The target is an Immunity 22 family protein from Gammaproteobacteria, or possibly one domain of it: MSDNKVHLWIGSNFLSEEDYMSYFELDYSTEGDIDDPNYKVRGFCRDLGIKWYDEDFIGIIPREENEVSLDILLEEAAIDEDEIKTVKAKCKSLGIKKANAMVWYADAELNIKPDSAISYNGLKYIGLFEGD

The starting binder is an antibody Fv, its heavy and light chains each numbered sequentially: VH: DVQLQESGPSLVKPSQTLSLTCSVTGDSILRGKWSWIRKFPGNRLEYMGYVSRSGGAFYNPSLKSRISITRDTSKNQYYLDLNSVTTEDTATYYCANSLFDYWGQGTLVTVSA VL: DIVLTQSPATLSVTPGNSVSLSCRASQSVRSRLHWYQQKSHESPRLLIKFATTLESGIPSRFSGSGSGTDFTLSINSVETEDFGMYFCQQSGGPLYTFGGGTKLEIK

Modelled complex:
Amino acid sequence: MSDNKVHLWIGSNFLSEEDYMSYFELDYSTEGDIDDPNYKVRGFCRDLGIKWYDEDFIGIIPREENEVSLDILLEEAAIDEDEIKTVKAKCKSLGIKKANAMVWYADAELNIKPDSAISYNGLKYIGLFEGD
Amino acid sequence: DVQLQESGPSLVKPSQTLSLTCSVTGDSILRGKWSWIRKFPGNRLEYMGYVSRSGGAFYNPSLKSRISITRDTSKNQYYLDLNSVTTEDTATYYCANSLFDYWGQGTLVTVSA
Amino acid sequence: DIVLTQSPATLSVTPGNSVSLSCRASQSVRSRLHWYQQKSHESPRLLIKFATTLESGIPSRFSGSGSGTDFTLSINSVETEDFGMYFCQQSGGPLYTFGGGTKLEIK
Repeated sequence: MSDNKVHLWIGSNFLSEEDYMSYFELDYSTEGDIDDPNYKVRGFCRDLGIKWYDEDFIGIIPREENEVSLDILLEEAAIDEDEIKTVKAKCKSLGIKKANAMVWYADAELNIKPDSAISYNGLKYIGLFEGD
Repeated sequence: DVQLQESGPSLVKPSQTLSLTCSVTGDSILRGKWSWIRKFPGNRLEYMGYVSRSGGAFYNPSLKSRISITRDTSKNQYYLDLNSVTTEDTATYYCANSLFDYWGQGTLVTVSA
Repeated sequence: DIVLTQSPATLSVTPGNSVSLSCRASQSVRSRLHWYQQKSHESPRLLIKFATTLESGIPSRFSGSGSGTDFTLSINSVETEDFGMYFCQQSGGPLYTFGGGTKLEIK
């Protein structure tokens, strides 16, 4: 319970499902040996500046077909209801009024410093919030 | 409720391939990681590896040349193949979900001539 | 590999007394240390996850503490159903490893 914070990304991505999901894939060609010279840091890991993340602790929320209001999108968020107003304010300050994509990651399982100025596959980093 | 069940032979001859199936009900094997663990005589546990959400596999380096973990999403099953077994591979084999809160009942595999 | 060293190897206790089991990691695993109970002919049962979090359905007499490299499982007022093997397991790196176990037995 004390470790129930999540990182949140929100934005829009209209690539095919295959292309959208490939951004989050880890390189298993070295079978988990991240120190192998052939290991490739891809996608989400590259943009976060990390080599590996635990697939059990990411939530890649199914995209909406079109952009929807933040109220609709945030119904699926794994964040405390008391955080919703703060999330909306952060989205507005980042220029996000509507979106179709959302991702969360458990803070206790990832030591990162995401950058709100970077595009993460069309999503922006919103912040760290109490999980639900 | 998630349930996992191992199935396969209980006796395998040295140099053969040990092949096991884990049947999963109550959850989709497309979610998270799905693992194989074994327990040797003398109560030593060894993590063998997993198949990931994307279908990629991670293997314990000590088994890397001999192990294969695969899945069949249409059957909601995943598999262990361990090649070139010796008597030192005699163990109880477990399948388990990603956070190890659900385990199969285990299946004893004896490698003997 | 991250080596987990459990001590003692065997712990004899009279029911009603309290005990502590140690698990030490060869390098920091932060809070990614988990505890399991395994009785004869049964599968491992998760007791404590992430060093301190009690798994749903586990009696409150079990508790976990520690971080980094030094971890403890405590059992207040041991009951006869608690006898068996106890293992720690780390998820701090891609390769998970288990400790060698502590056997809890009746004195």

The site is mostly loops, where acidic residues such as Glu31, Asp54, Glu55, Asp56 and Glu109 lie among the aromatic Tyr28, Trp52 and Phe57. Residues marked heavy or light are the binder's, and all others are the target's. Every binding verdict here is drawn from a predicted structure, and nothing is measured.

In round 1, is heavy A57D/light R32K beneficial, detrimental or neutral?

Prediction: Detrimental. Heavy Ala57 grazes Tyr28 and Glu31, while light Arg32 forms a salt bridge with Glu109 and hydrogen-bonds to its backbone. The edited binder has no reliable pose. Aspartate may repel Glu31, or lysine may fail to reproduce arginine's bonds.

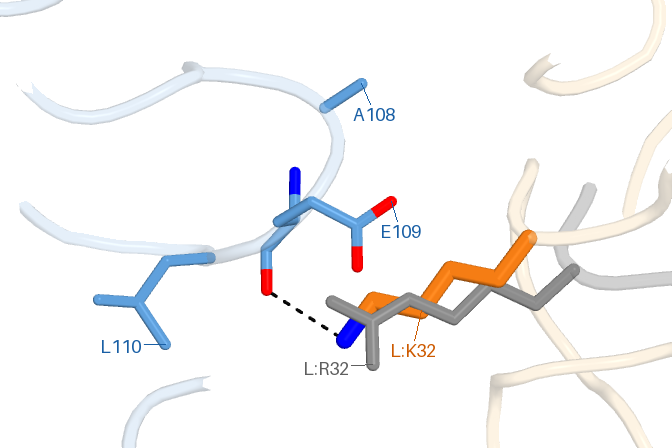
Light R32K near Ala108, Glu109 and Leu110, with the old side chain gray, the new one orange and target residues blue. Each close-up shows one of several predicted models, with close polar atoms joined by dashes; the text counts only contacts that most of the models share.

In round 2, what does heavy G32Y do to affinity?

Prediction: Reduces it. Heavy Gly32 brushes Asp56, and with tyrosine the complex cannot be placed confidently. The ring may not fit, or the loop may need glycine's flexibility.

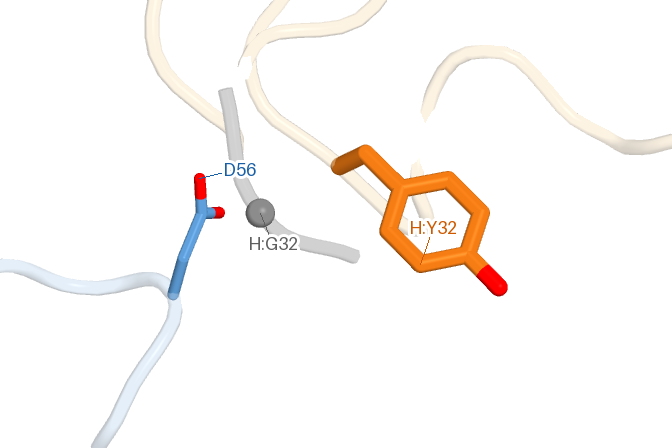
Heavy G32Y near Asp56.

Does light F50K, in round 3, disrupt association?

Prediction: No, association is essentially unaffected. Light Phe50 rests against Phe57 and Glu109. Lysine keeps only Phe57, which light Arg32 now also touches, so a ring seems optional here.

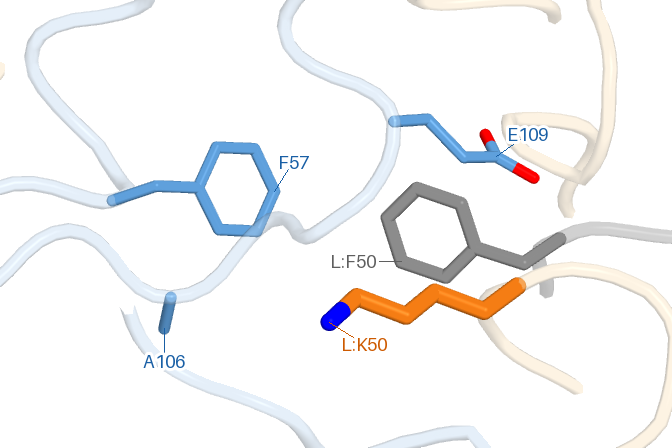
Light F50K near Phe57, Ala106 and Glu109.

True or false for round 4: relative to the current lead, light G92S favors binding.

Prediction: True, and it becomes the current lead. Light Gly92 has no lasting contact, whereas serine just reaches Trp52, and light Arg32 now meets Asp54. So little direct contact suggests an indirect benefit, perhaps a steadier loop.

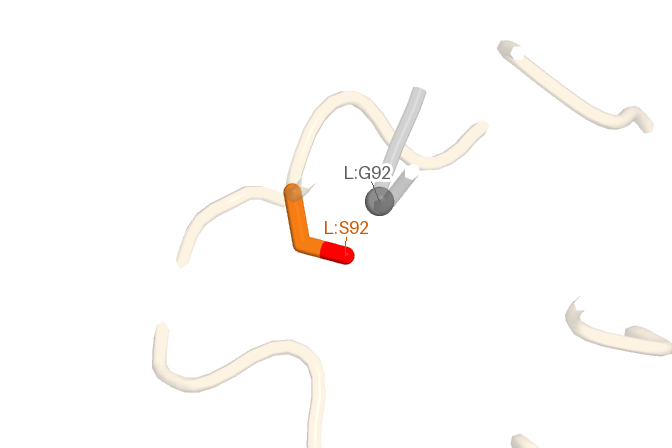
Light G92S, with no target residue close enough to draw.

Which way does binding move with light G93D in round 5?

Prediction: Downward. Light Gly93 skims Trp52, but aspartate finds no steady partner. Light Arg30 loses its bond to the Glu109 backbone, light Arg32 leaves Asp54, and light Pro94 leaves Ile34. Negative charge near an acidic surface, or the loss of glycine, probably unsettles the loop.

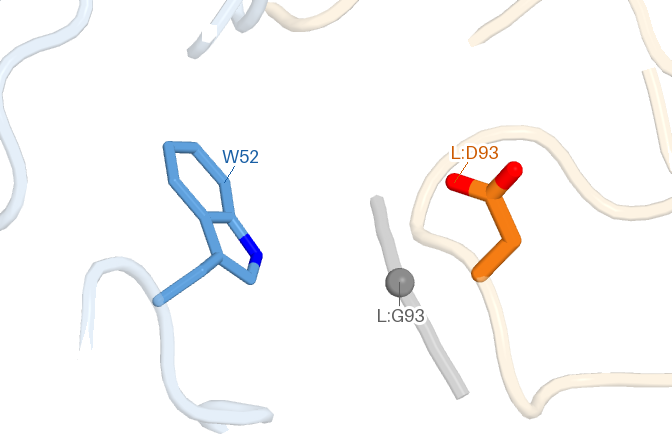
Light G93D near Trp52.

Which label fits light G93N/Y96F in round 6: beneficial, detrimental or neutral?

Prediction: Detrimental. The light touches of light Gly93 on Trp52 and light Tyr96 on Asp54 and Asp56 give way to an uncertain pose. Even an uncharged replacement may be too much at light 93, although the missing tyrosine hydroxyl could equally be responsible.

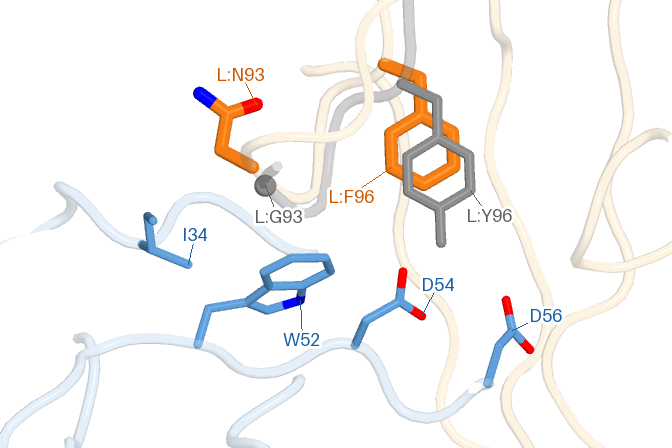
Light G93N/Y96F near Ile34, Trp52, Asp54 and Asp56.

How does affinity respond to heavy F58M/light S92T in round 7?

Prediction: It rises, and both edits enter the current lead. Heavy Phe58 lies against Gly32, and methionine reaches Glu31 as well. Light Thr92 grazes Trp52 as serine does, while light Arg32 slips off Asp54. Flexible methionine may follow the target's loop better, but neither edit is tested alone.

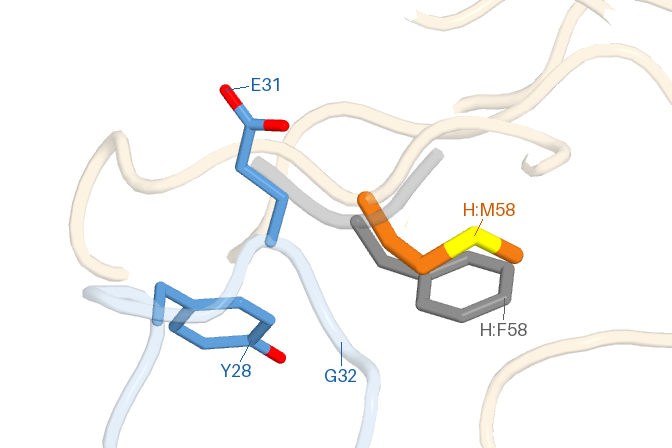
Heavy F58M near Tyr28, Glu31 and Gly32.

Is association disrupted by heavy L99F in round 8?

Prediction: No, it is about the same, and leucine stays. Both side chains sit against Asp56 and Phe57, so the larger hydrophobic group apparently finds nothing more to cover.

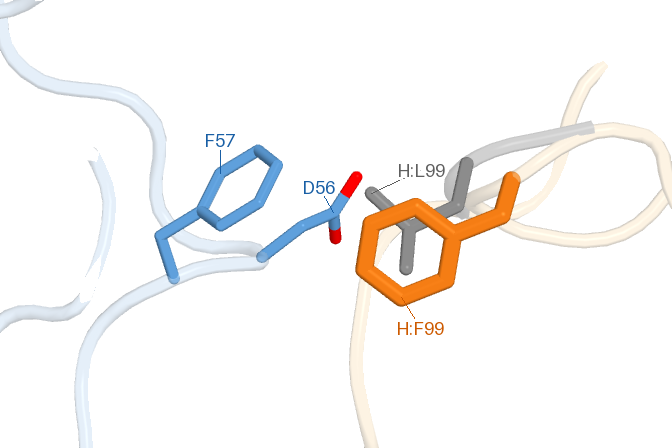
Heavy L99F near Asp56 and Phe57.

True or false for round 9: heavy L99I/light F50Y favors binding over the current lead.

Prediction: False; binding is largely unchanged, and neither edit is kept. At heavy 99, isoleucine gives up Asp56 and only skims Phe57. Light Tyr50 retains Phe57 and adds a hydrogen bond to Glu109, from which light Ser31 withdraws. Gains and losses may cancel.

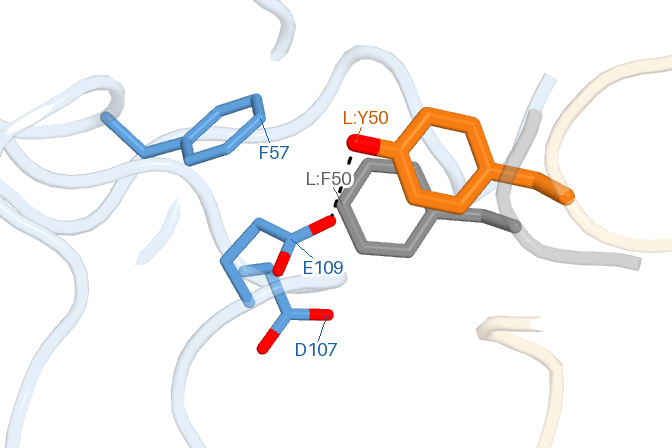
Light F50Y near Phe57, Asp107 and Glu109.

Where does heavy S54Y take binding in round 10?

Prediction: Nowhere; it stays about flat, and serine remains. Heavy Ser54 hardly reaches Tyr28, whereas tyrosine leans on Glu25 and Glu55 and hydrogen-bonds to the target's Tyr53. Heavy Arg53 also gains a bond to the Ile58 backbone. The richer contacts do not explain the flat result.

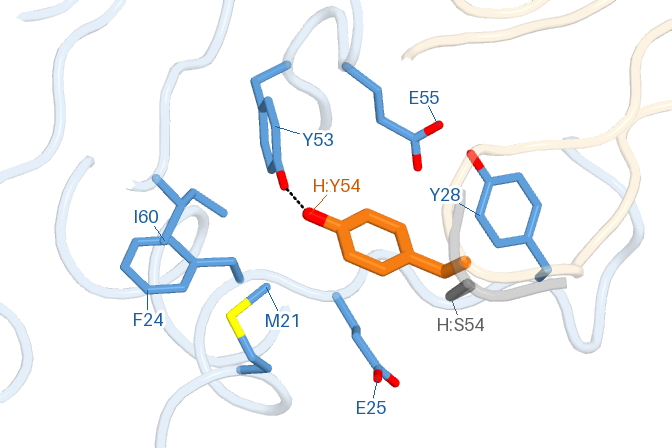
Heavy S54Y near Glu25, Tyr28, Tyr53 and Glu55.

For round 11, would you call heavy R53N/S54A beneficial, detrimental or neutral?

Prediction: Strongly detrimental. Heavy Arg53 lies along Glu55, but asparagine and the neighboring alanine make only glancing contacts. Heavy Ser52 trades Tyr28 for a bond to Glu55, and heavy Tyr59 and light Arg30 lose Glu31 and Glu109, respectively. A new salt bridge from heavy Lys64 to Glu31 does not compensate. Losing a long, positive side chain may shift the whole interface, though the alanine could contribute.

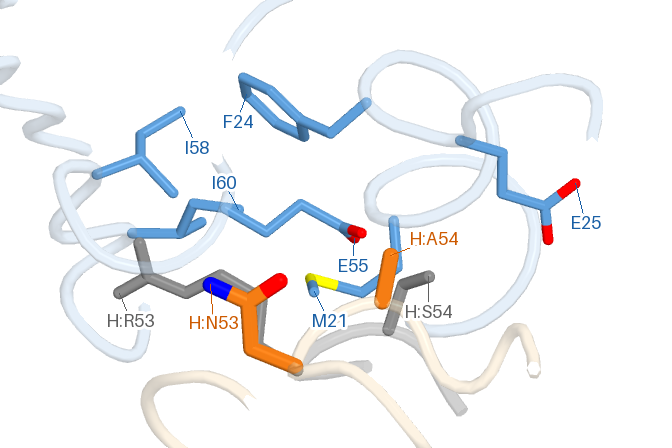
Heavy R53N/S54A near Glu25, Glu55, Ile58 and Ile60, with the old binder laid onto the new pose.

What happens to affinity with heavy S98H/light T92L in round 12?

Prediction: It falls. Histidine meets Asp56 more fully than heavy Ser98 does, but leucine loses light Thr92's touch on Trp52. Heavy Leu99 leaves Asp56 and light Ser31 leaves Glu109, while heavy Met58 gains Trp52 and light Arg32 gains Asp54. Either larger side chain may displace its neighbors.

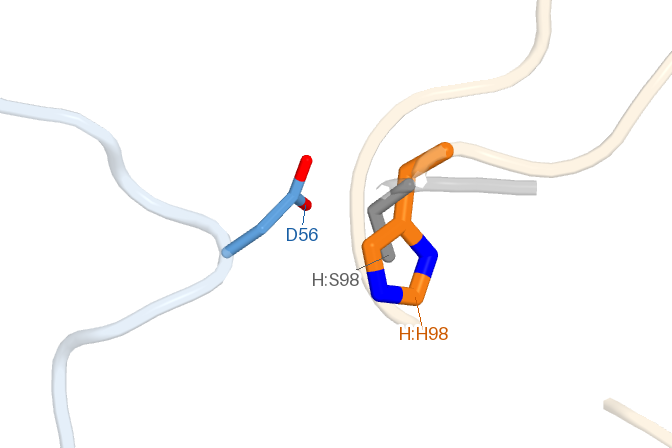
Heavy S98H near Asp56.

Does heavy K33R/light R30K disrupt association in round 13?

Prediction: No, it hardly changes, and the current lead stands. Arginine preserves heavy Lys33's salt bridges to Asp54 and Asp56 and its backbone bond to Asp56. Light Lys30 touches Glu109 but lacks arginine's bond to that backbone. Both swaps conserve charge, which probably explains the tolerance.

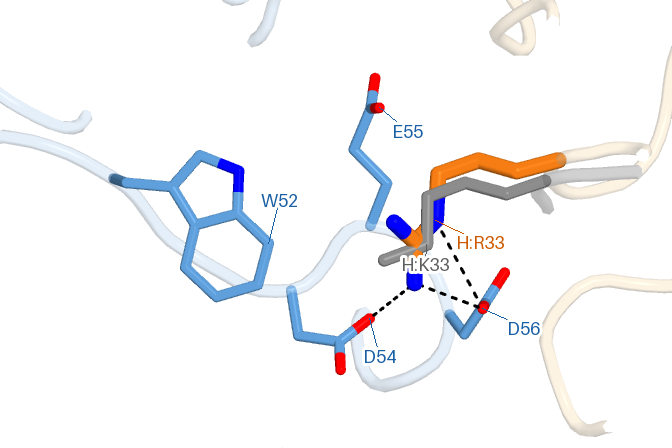
Heavy K33R near Trp52, Asp54, Glu55 and Asp56.

True or false for round 14: compared with the current lead, heavy R53H/L99S favors binding.

Prediction: False; it disfavors binding. Histidine still meets Glu55 but is mostly uncharged at neutral pH. Serine abandons Phe57 and only brushes Asp56, and heavy Met58 loses Gly32. Lost charge and lost hydrophobic cover are both plausible causes.

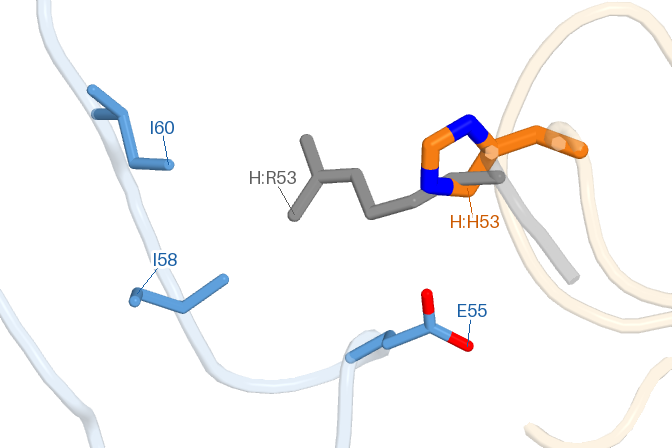
Heavy R53H near Glu55, Ile58 and Ile60.

In which direction does heavy Y50F send binding in round 15?

Prediction: Downward. Heavy Tyr50 both presses against Tyr28 and hydrogen-bonds to it. Phenylalanine keeps only the packing, which heavy Met58 now joins. Since the edit removes just a hydroxyl, that hydrogen bond very likely matters.

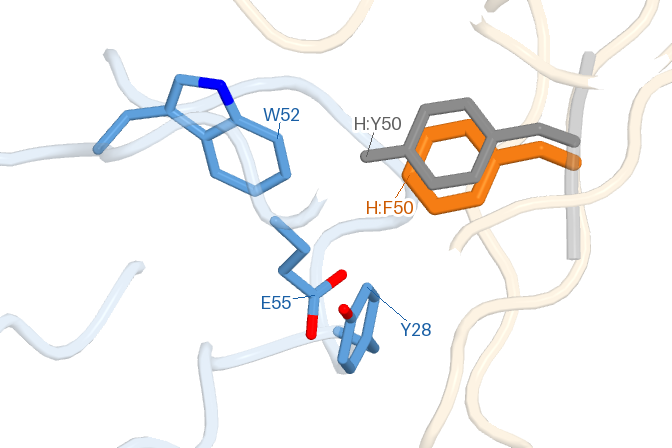
Heavy Y50F near Tyr28, Trp52 and Glu55.

How should heavy S52F be labelled in round 16: beneficial, detrimental or neutral?

Prediction: Strongly detrimental. Heavy Ser52 nestles against Tyr28, and with phenylalanine no dependable pose emerges. The space probably cannot hold a ring.

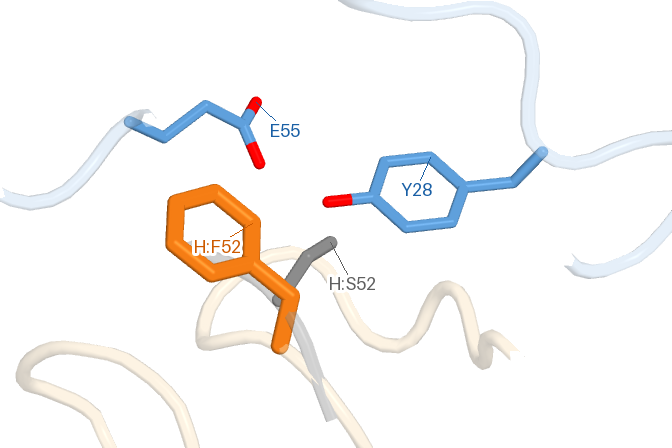
Heavy S52F near Tyr28 and Glu55.

In round 17, what does heavy W34R/Y59K do to affinity?

Prediction: Raises it, and the pair joins the current lead. Heavy Tyr59 merely rests on Glu31, while lysine adds a salt bridge and a hydrogen bond between the backbones. Heavy Arg53 gains a backbone bond to Glu55, although heavy Leu99 leaves Asp56 and light Ser31 leaves Glu109. Neither residue at heavy 34 contacts the target steadily. The new charge pair is the likelier explanation, but the edits are not separated.

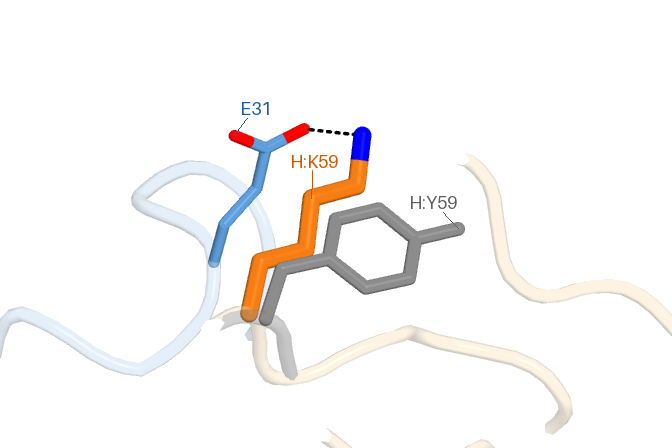
Heavy Y59K near Glu31.

The best design overall therefore carries heavy W34R/F58M/Y59K and light G92T. It is predicted to bind far better than the start, with moderate confidence in the modelled interface: VH: DVQLQESGPSLVKPSQTLSLTCSVTGDSILRGKRSWIRKFPGNRLEYMGYVSRSGGAMKNPSLKSRISITRDTSKNQYYLDLNSVTTEDTATYYCANSLFDYWGQGTLVTVSA VL: DIVLTQSPATLSVTPGNSVSLSCRASQSVRSRLHWYQQKSHESPRLLIKFATTLESGIPSRFSGSGSGTDFTLSINSVETEDFGMYFCQQSTGPLYTFGGGTKLEIK

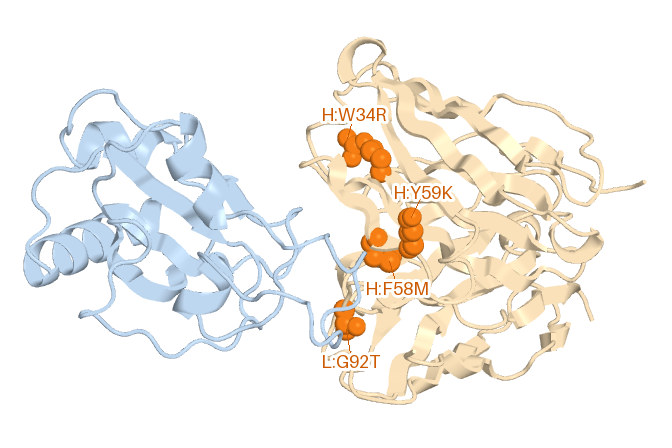
The whole final complex, with the target pale blue, the binder pale orange and side chains that differ from the start as orange spheres.

What does this target want from a binder? The predictions favor positive side chains placed against its acidic loops. In the final model, heavy Lys33 pairs with Asp54 and Asp56, heavy Arg53 holds Glu55, heavy Lys59 pairs with Glu31, and light Arg32 bridges Asp54 and Asp107. Light Arg30 and Ser31 hydrogen-bond to Glu109. Arginine also appears acceptable at heavy 33, but a positive charge at light 50 brings no predicted gain.

Around Tyr28, the models favor a hydroxyl-bearing ring at heavy 50 and a small side chain at heavy 52. Phe57 is covered by heavy 99, where leucine and phenylalanine serve about equally, and by the tolerant light 50. Methionine at heavy 58, small polar residues at heavy 98 and light 92, and glycine at heavy 32 and light 93 complete the favored set.

The predictions argue against bulk at heavy 32 or 52, aspartate at light 93, and removing the heavy Tyr50 hydroxyl. Less certainly, because the evidence comes from paired edits, they also discourage aspartate at heavy 57, serine at heavy 99, and giving up the charge at heavy 53.